# Antibody contacts on a GIY-YIG domain protein

The target is a GIY-YIG domain-containing protein from Nitrospirota.

Target sequence: MVVTSMDKSNNENWCVYVLKCRNDFLYIGLTNNIDRRLKEHERGTGSKFVRSHRPFELVKTIPCKNATQARSLEYNLKKLKRSRKIEVLNLGIEAVKR

Starting Fv, with heavy (HC) and light (LC) chains each numbered sequentially: VH: EVQLVQSGAEVKKPGASVKVSCKASGYDISTNSMYWVRQAPGQGLEWIGEILAKVDVRNFNEKFKSRATLTVDTSTSTAYLELSSLRSEDTAVYYCARLYKDAYWGQGTLVTVSS VL: DIQMTQSPSSLSASVGDRVTITCKASQNVDDELAWFQQKPGKAPKGLIYSASNLQSGVPSRFSGSGSGTDFTLTISSLQPEDFATYYCQQDYGDEDTFGQGTKVEIK

All structures and binding effects described here are computed predictions, not measurements.

## The heavy-chain loops around R84 and Y75

The first variant is HC N59W, at a CDR2 asparagine that hydrogen-bonds to target R84 (residues without a chain label belong to the target). It ranks about level with the start, which remains the incumbent, or best design so far. The tryptophan lies against R84 and V88 and bonds to E87, but the pose shifts and HC S33 loses its bond to N76. Gains and losses may cancel.

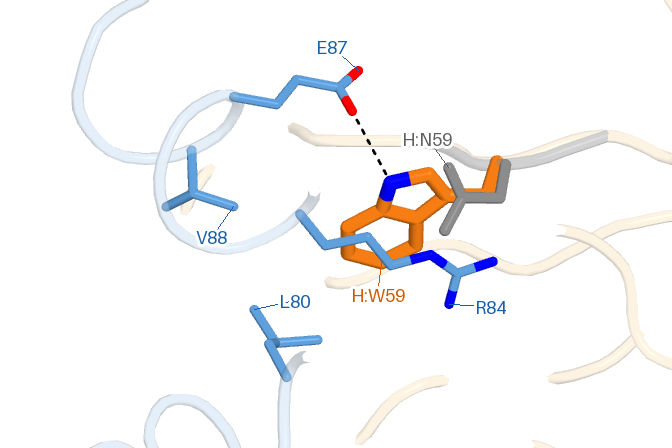
HC N59W near R84, E87 and V88, with the old binder overlaid on the new pose, the old side chain gray, the new one orange and target residues blue. Only one of the repeated predictions is pictured each time, with dashes for its possible hydrogen bonds; some don't hold up in repeat predictions, and the text doesn't count them.

HC Y100H replaces a CDR3 tyrosine resting on S72 and Y75. The ranking hardly moves. Histidine keeps only the Y75 contact, suggesting that reaching S72 from here matters little.

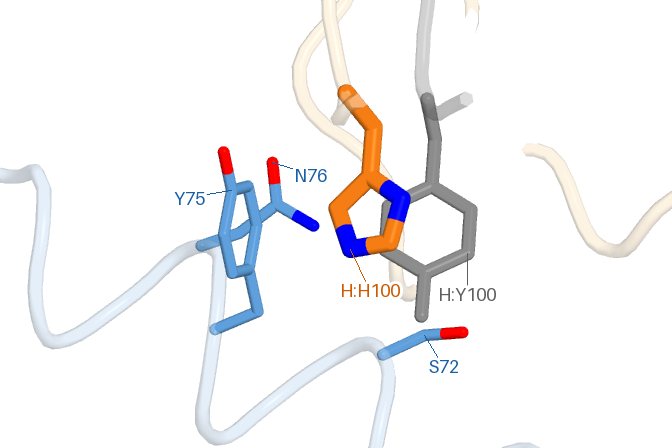
HC Y100H beside S72, Y75 and N76.

HC N32T+V55L changes a CDR1 asparagine that grazes S72 and N76, and a CDR2 valine nestled against L77 and V88. This variant ranks far worse, with no reliable pose. Leucine may overfill the valine's space, though either replacement could be responsible.

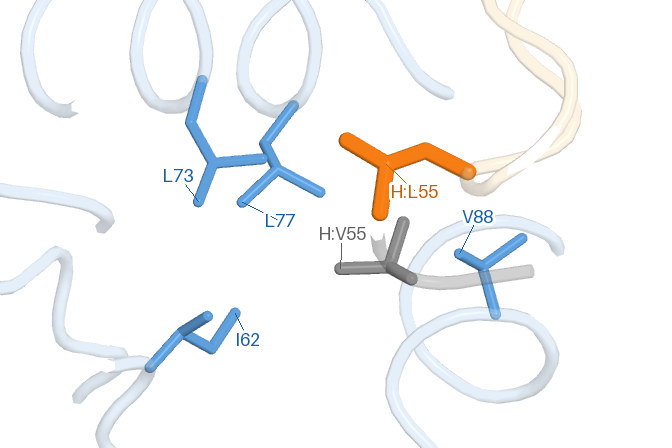
HC V55L among I62, L73, L77 and V88.

In CDR3, HC K101I replaces a lysine with no stable target contact. Predicted binding is essentially unchanged. Isoleucine reaches Y75 while LC D91 stops packing on K79, so extra hydrophobic contact here brings no apparent net benefit.

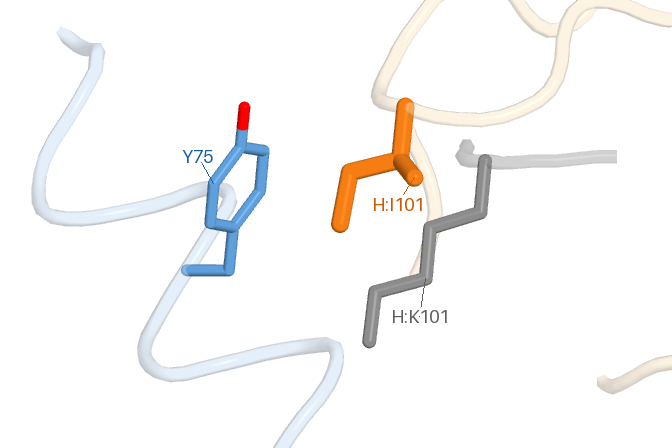
HC K101I next to Y75.

HC V57Y+Y100T alters the CDR2 valine on L80 and the tyrosine on S72 and Y75. The pair ranks alongside the incumbent. HC Y57 spreads across L80, R84 and V88, and HC T100 retains Y75, but light-chain packing on K79 and K81 is lost. Both positions seem to tolerate a change in size.

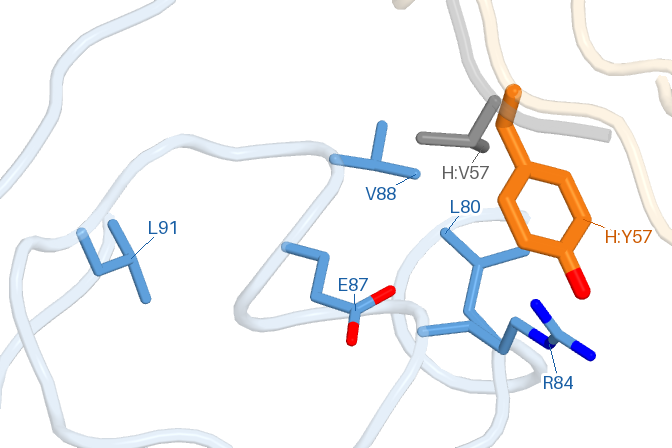
HC V57Y with L80, R84, E87 and V88.

## CDR1 and CDR2 along the target's helices

HC T31Q+V55F enlarges both the CDR1 threonine on Q69 and L73 and the valine on L77 and V88. Predicted binding is much weaker, and no dependable pose emerges. Crowding at HC 55 is again plausible, but the glutamine's share is unknown.

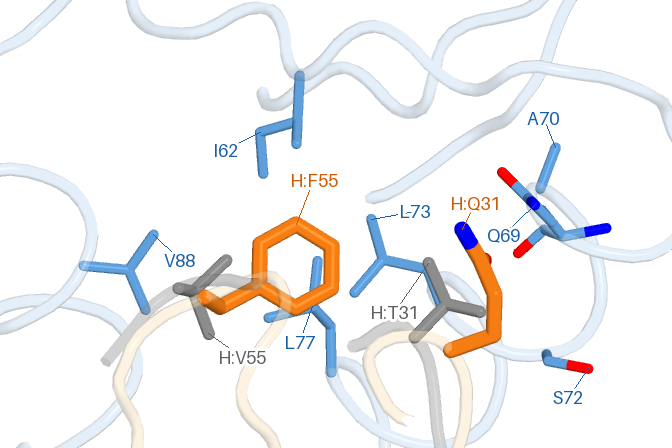
HC T31Q+V55F laid onto the earlier pose, near Q69, L73, L77 and V88.

HC V55Y+D56G replaces that same valine and the neighboring aspartate, which only brushes E87. It ranks far below the incumbent, and its placement is uncertain. Tyrosine may be too bulky, or glycine may loosen the loop.

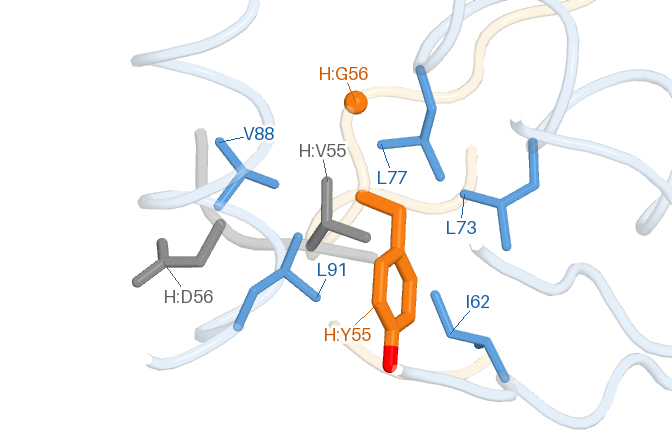
HC V55Y+D56G near L73, L77, V88 and L91.

HC V57D+R58E puts acids in place of the valine on L80 and an arginine whose backbone bonds to R84. The variant ranks worse. HC D57 forms a salt bridge with R84 and touches V88, and the backbone bond survives, but the L80 contact goes, as does light-chain packing on K79 and K81. An exposed salt bridge may be poor compensation for uncovering a leucine.

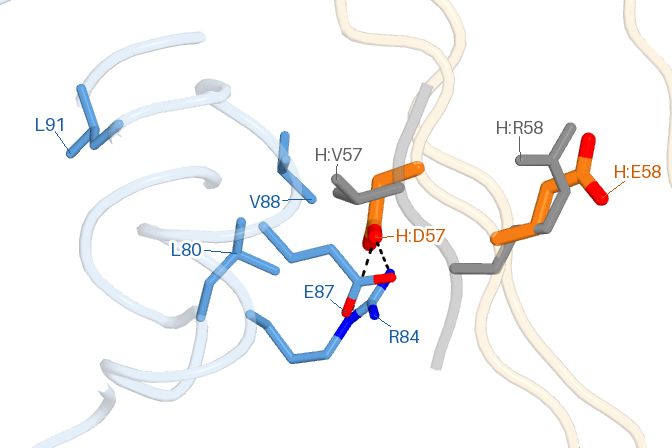
HC V57D+R58E beside L80, R84, E87 and V88.

Back in CDR1, HC T31V+N32Y changes the threonine on Q69 and L73 and the asparagine at the edge of S72 and N76. Binding is predicted to be far weaker. Without a trustworthy pose the cause is unclear; removing a hydroxyl and adding a ring might each disturb the fit against the helix.

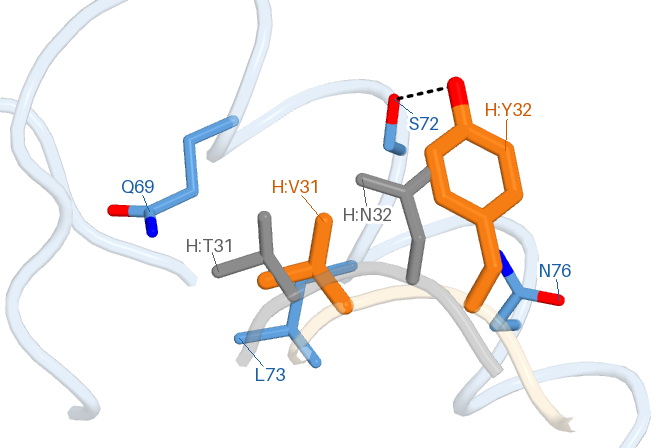
HC T31V+N32Y facing Q69, S72, L73 and N76.

HC L52V+D56T shortens a CDR2 leucine lying across L73, N76 and L77, and replaces the aspartate near E87. The ranking falls steeply, and the model finds no convincing arrangement. Valine may not reach the hydrophobic surface, or the loop may depend on its aspartate.

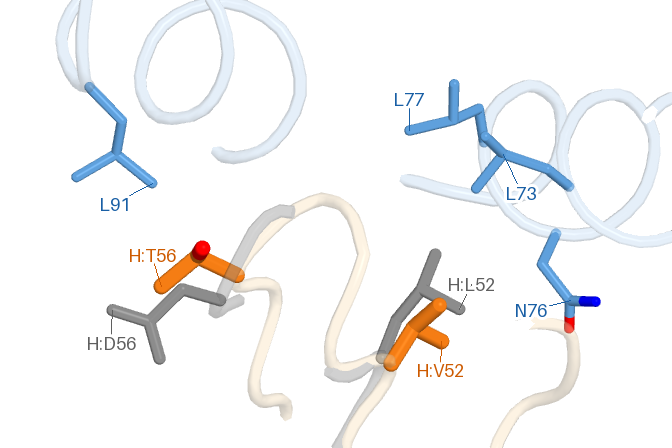
HC L52V+D56T laid onto the earlier pose, near L73, N76 and L77.

HC K54Y+D56N pairs another replacement of that aspartate with one at a CDR2 lysine, which lies on I62 and L73 and bonds to the P63 backbone. This ranks far worse, with no reliable pose. Every variant lacking HC D56 has fared badly, hinting at a role in loop shape, although each carries another change.

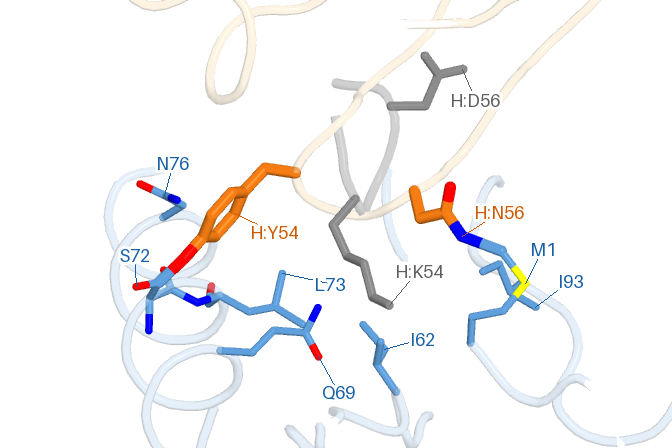
HC K54Y+D56N near I62, Q69, L73 and N76.

HC R58E+N59H changes the residues that bond to R84 through backbone and side chain, respectively. It ranks about even with the incumbent. Both bonds disappear, histidine leans on R84, and new bonds form to N76 and K81 elsewhere. The original R84 bonds appear replaceable. Since HC R58E is tolerated here, HC V57D becomes the likelier cause of the earlier decline.

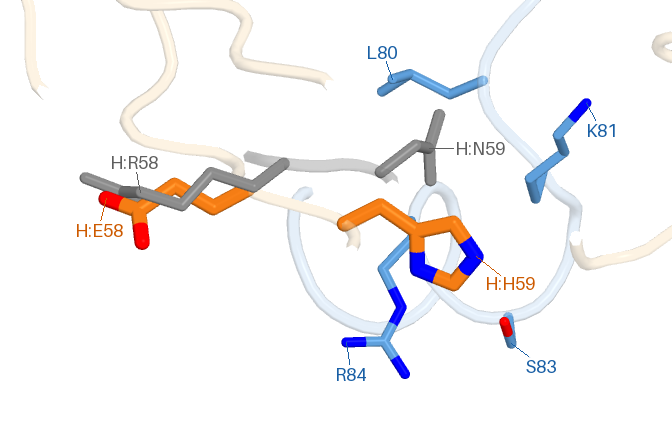
HC R58E+N59H near L80, K81, S83 and R84.

## N76, the K81 loop and their surroundings

HC S33T adds a methyl group to the CDR1 serine that hydrogen-bonds to N76. The variant ranks better and becomes the incumbent. The bond persists and LC D91 loses its packing on K79, so the contacts do not explain the gain. A branched side chain may steady the loop.

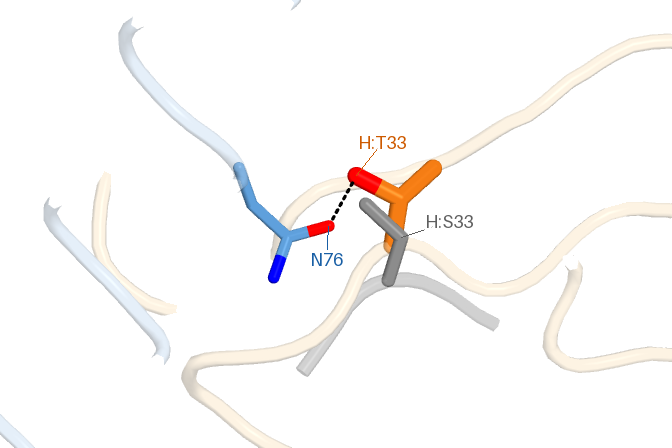
HC S33T beside N76.

On that background, LC D91S+D94E changes two CDR3 aspartates, the first salt-bridged to K79 and the second just grazing K81. The pair is predicted to bind more tightly and is carried forward. The salt bridge goes, but LC S91 and LC G93 make backbone hydrogen bonds with K81, while the longer LC E94 lies along K81 and bonds to S83. A closer fit to this target loop probably outweighs the lost charge pair, though neither replacement is tested alone.

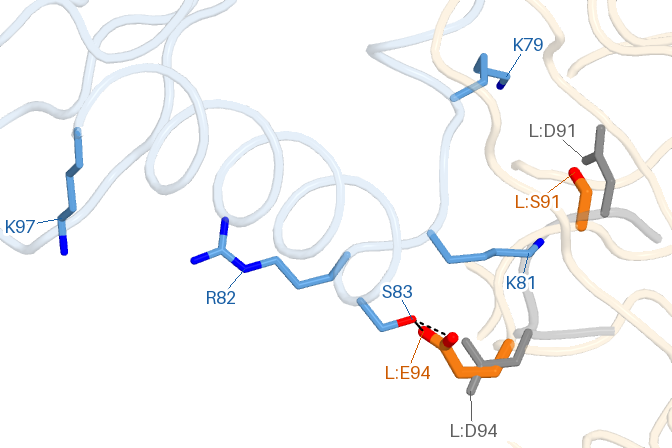
LC D91S+D94E by K79, K81, R82 and S83.

HC T33I+K54Y replaces the threonine bonded to N76 and the lysine contacting I62, L73 and the P63 backbone. It ranks better still and takes over as incumbent. Isoleucine gives up the side-chain bond to N76, keeps a backbone bond, and packs against N76, K79 and L80. Tyrosine preserves the lysine's contacts and adds packing and a hydrogen bond at Q69. Fuller coverage of the helix likely helps, but credit cannot be divided. The tyrosine's acceptance here casts more suspicion on HC D56N in the earlier pairing, although the background differs.

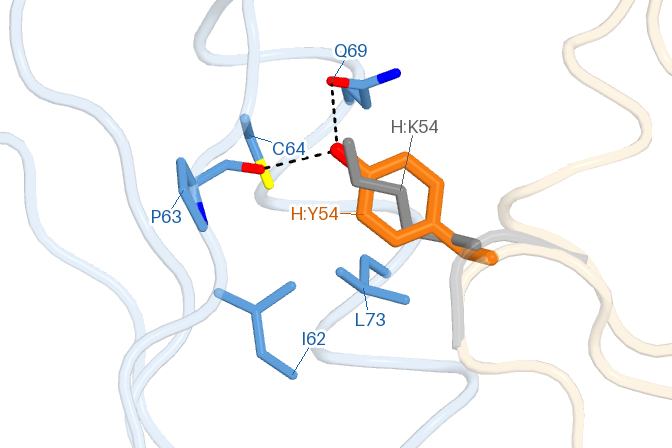
HC K54Y with I62, P63, Q69 and L73.

HC V55T+LC E32Y changes the valine on L77 and V88 and the light-chain CDR1 glutamate salt-bridged to K79. Predicted binding weakens sharply. Threonine holds V88 but loses L77, and tyrosine finds no steady partner. Threonine is about valine's size, so bulk cannot explain this result; polarity on a hydrophobic patch, the lost salt bridge, or both could.

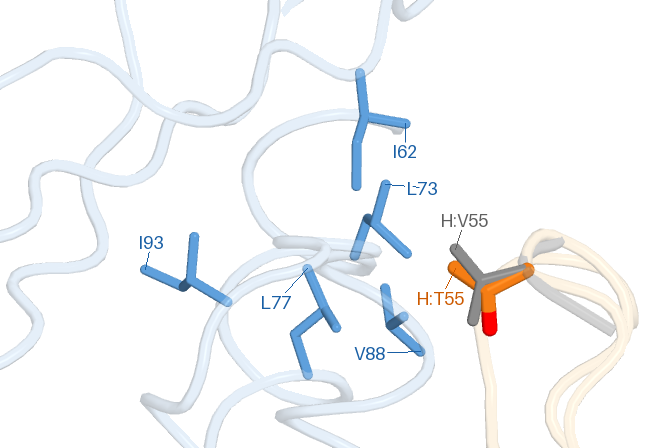
HC V55T among I62, L73, L77 and V88.

LC S91Q+E94V replaces the serine with a backbone bond to K81 and the glutamate bonded to S83. It ranks below the incumbent. Glutamine keeps the backbone bond, but valine loses S83 and hardly reaches K81, and HC V57 and HC N59 come off R84. Losing the long polar side chain is a plausible cause, though glutamine may contribute.

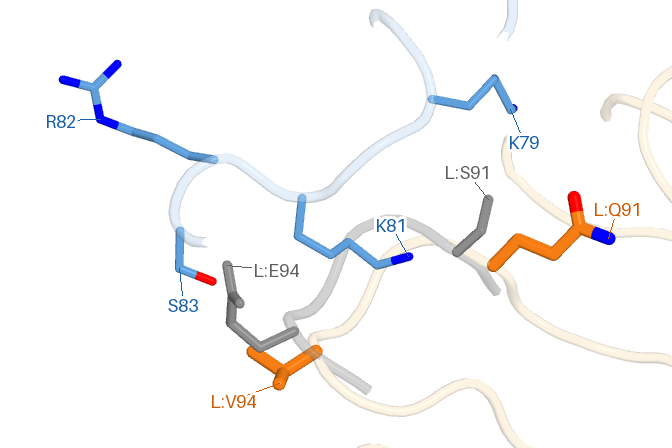
LC S91Q+E94V near K79, K81, R82 and S83.

## What the target asks of a binder

The best design carries HC S33I+K54Y and LC D91S+D94E relative to the start. It ranks far better than the starting antibody and has a confidently predicted interface.

Final sequence: VH: EVQLVQSGAEVKKPGASVKVSCKASGYDISTNIMYWVRQAPGQGLEWIGEILAYVDVRNFNEKFKSRATLTVDTSTSTAYLELSSLRSEDTAVYYCARLYKDAYWGQGTLVTVSS VL: DIQMTQSPSSLSASVGDRVTITCKASQNVDDELAWFQQKPGKAPKGLIYSASNLQSGVPSRFSGSGSGTDFTLTISSLQPEDFATYYCQQSYGEEDTFGQGTKVEIK

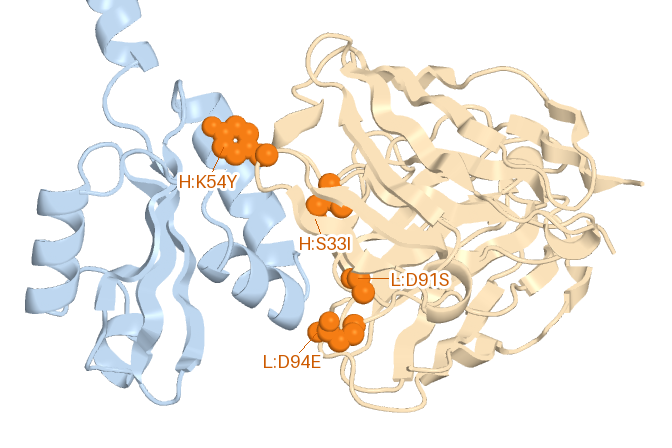
The final complex, with the target pale blue, the binder pale orange and side chains that differ from the start as orange spheres.

The predictions favor close-fitting hydrophobic side chains over L77, L80 and V88: isoleucine at HC 33, leucine at HC 52 and valine at HC 55. Tyrosine at HC 54 suits the surface formed by I62, Q69 and L73. The compact polar residues HC T31 and HC N32 supply hydrogen bonds to S72 and N76.

On the light chain, the favored arrangement is an acid at LC 32 facing K79, serine at LC 91 and glutamate at LC 94 reaching S83. K81 is held by backbone bonds from LC S91 and LC G93 and a salt bridge from LC D96. HC 59, HC 100 and HC 101 accept other side chains without a clear gain.

The predictions argue against bulkier or polar residues at HC 55, enlarging HC 31 or HC 32, shortening HC L52, replacing HC D56 or LC E32, an acid at HC 57, and valine at LC 94. All these cautions come from paired replacements, so each position's individual importance remains an inference.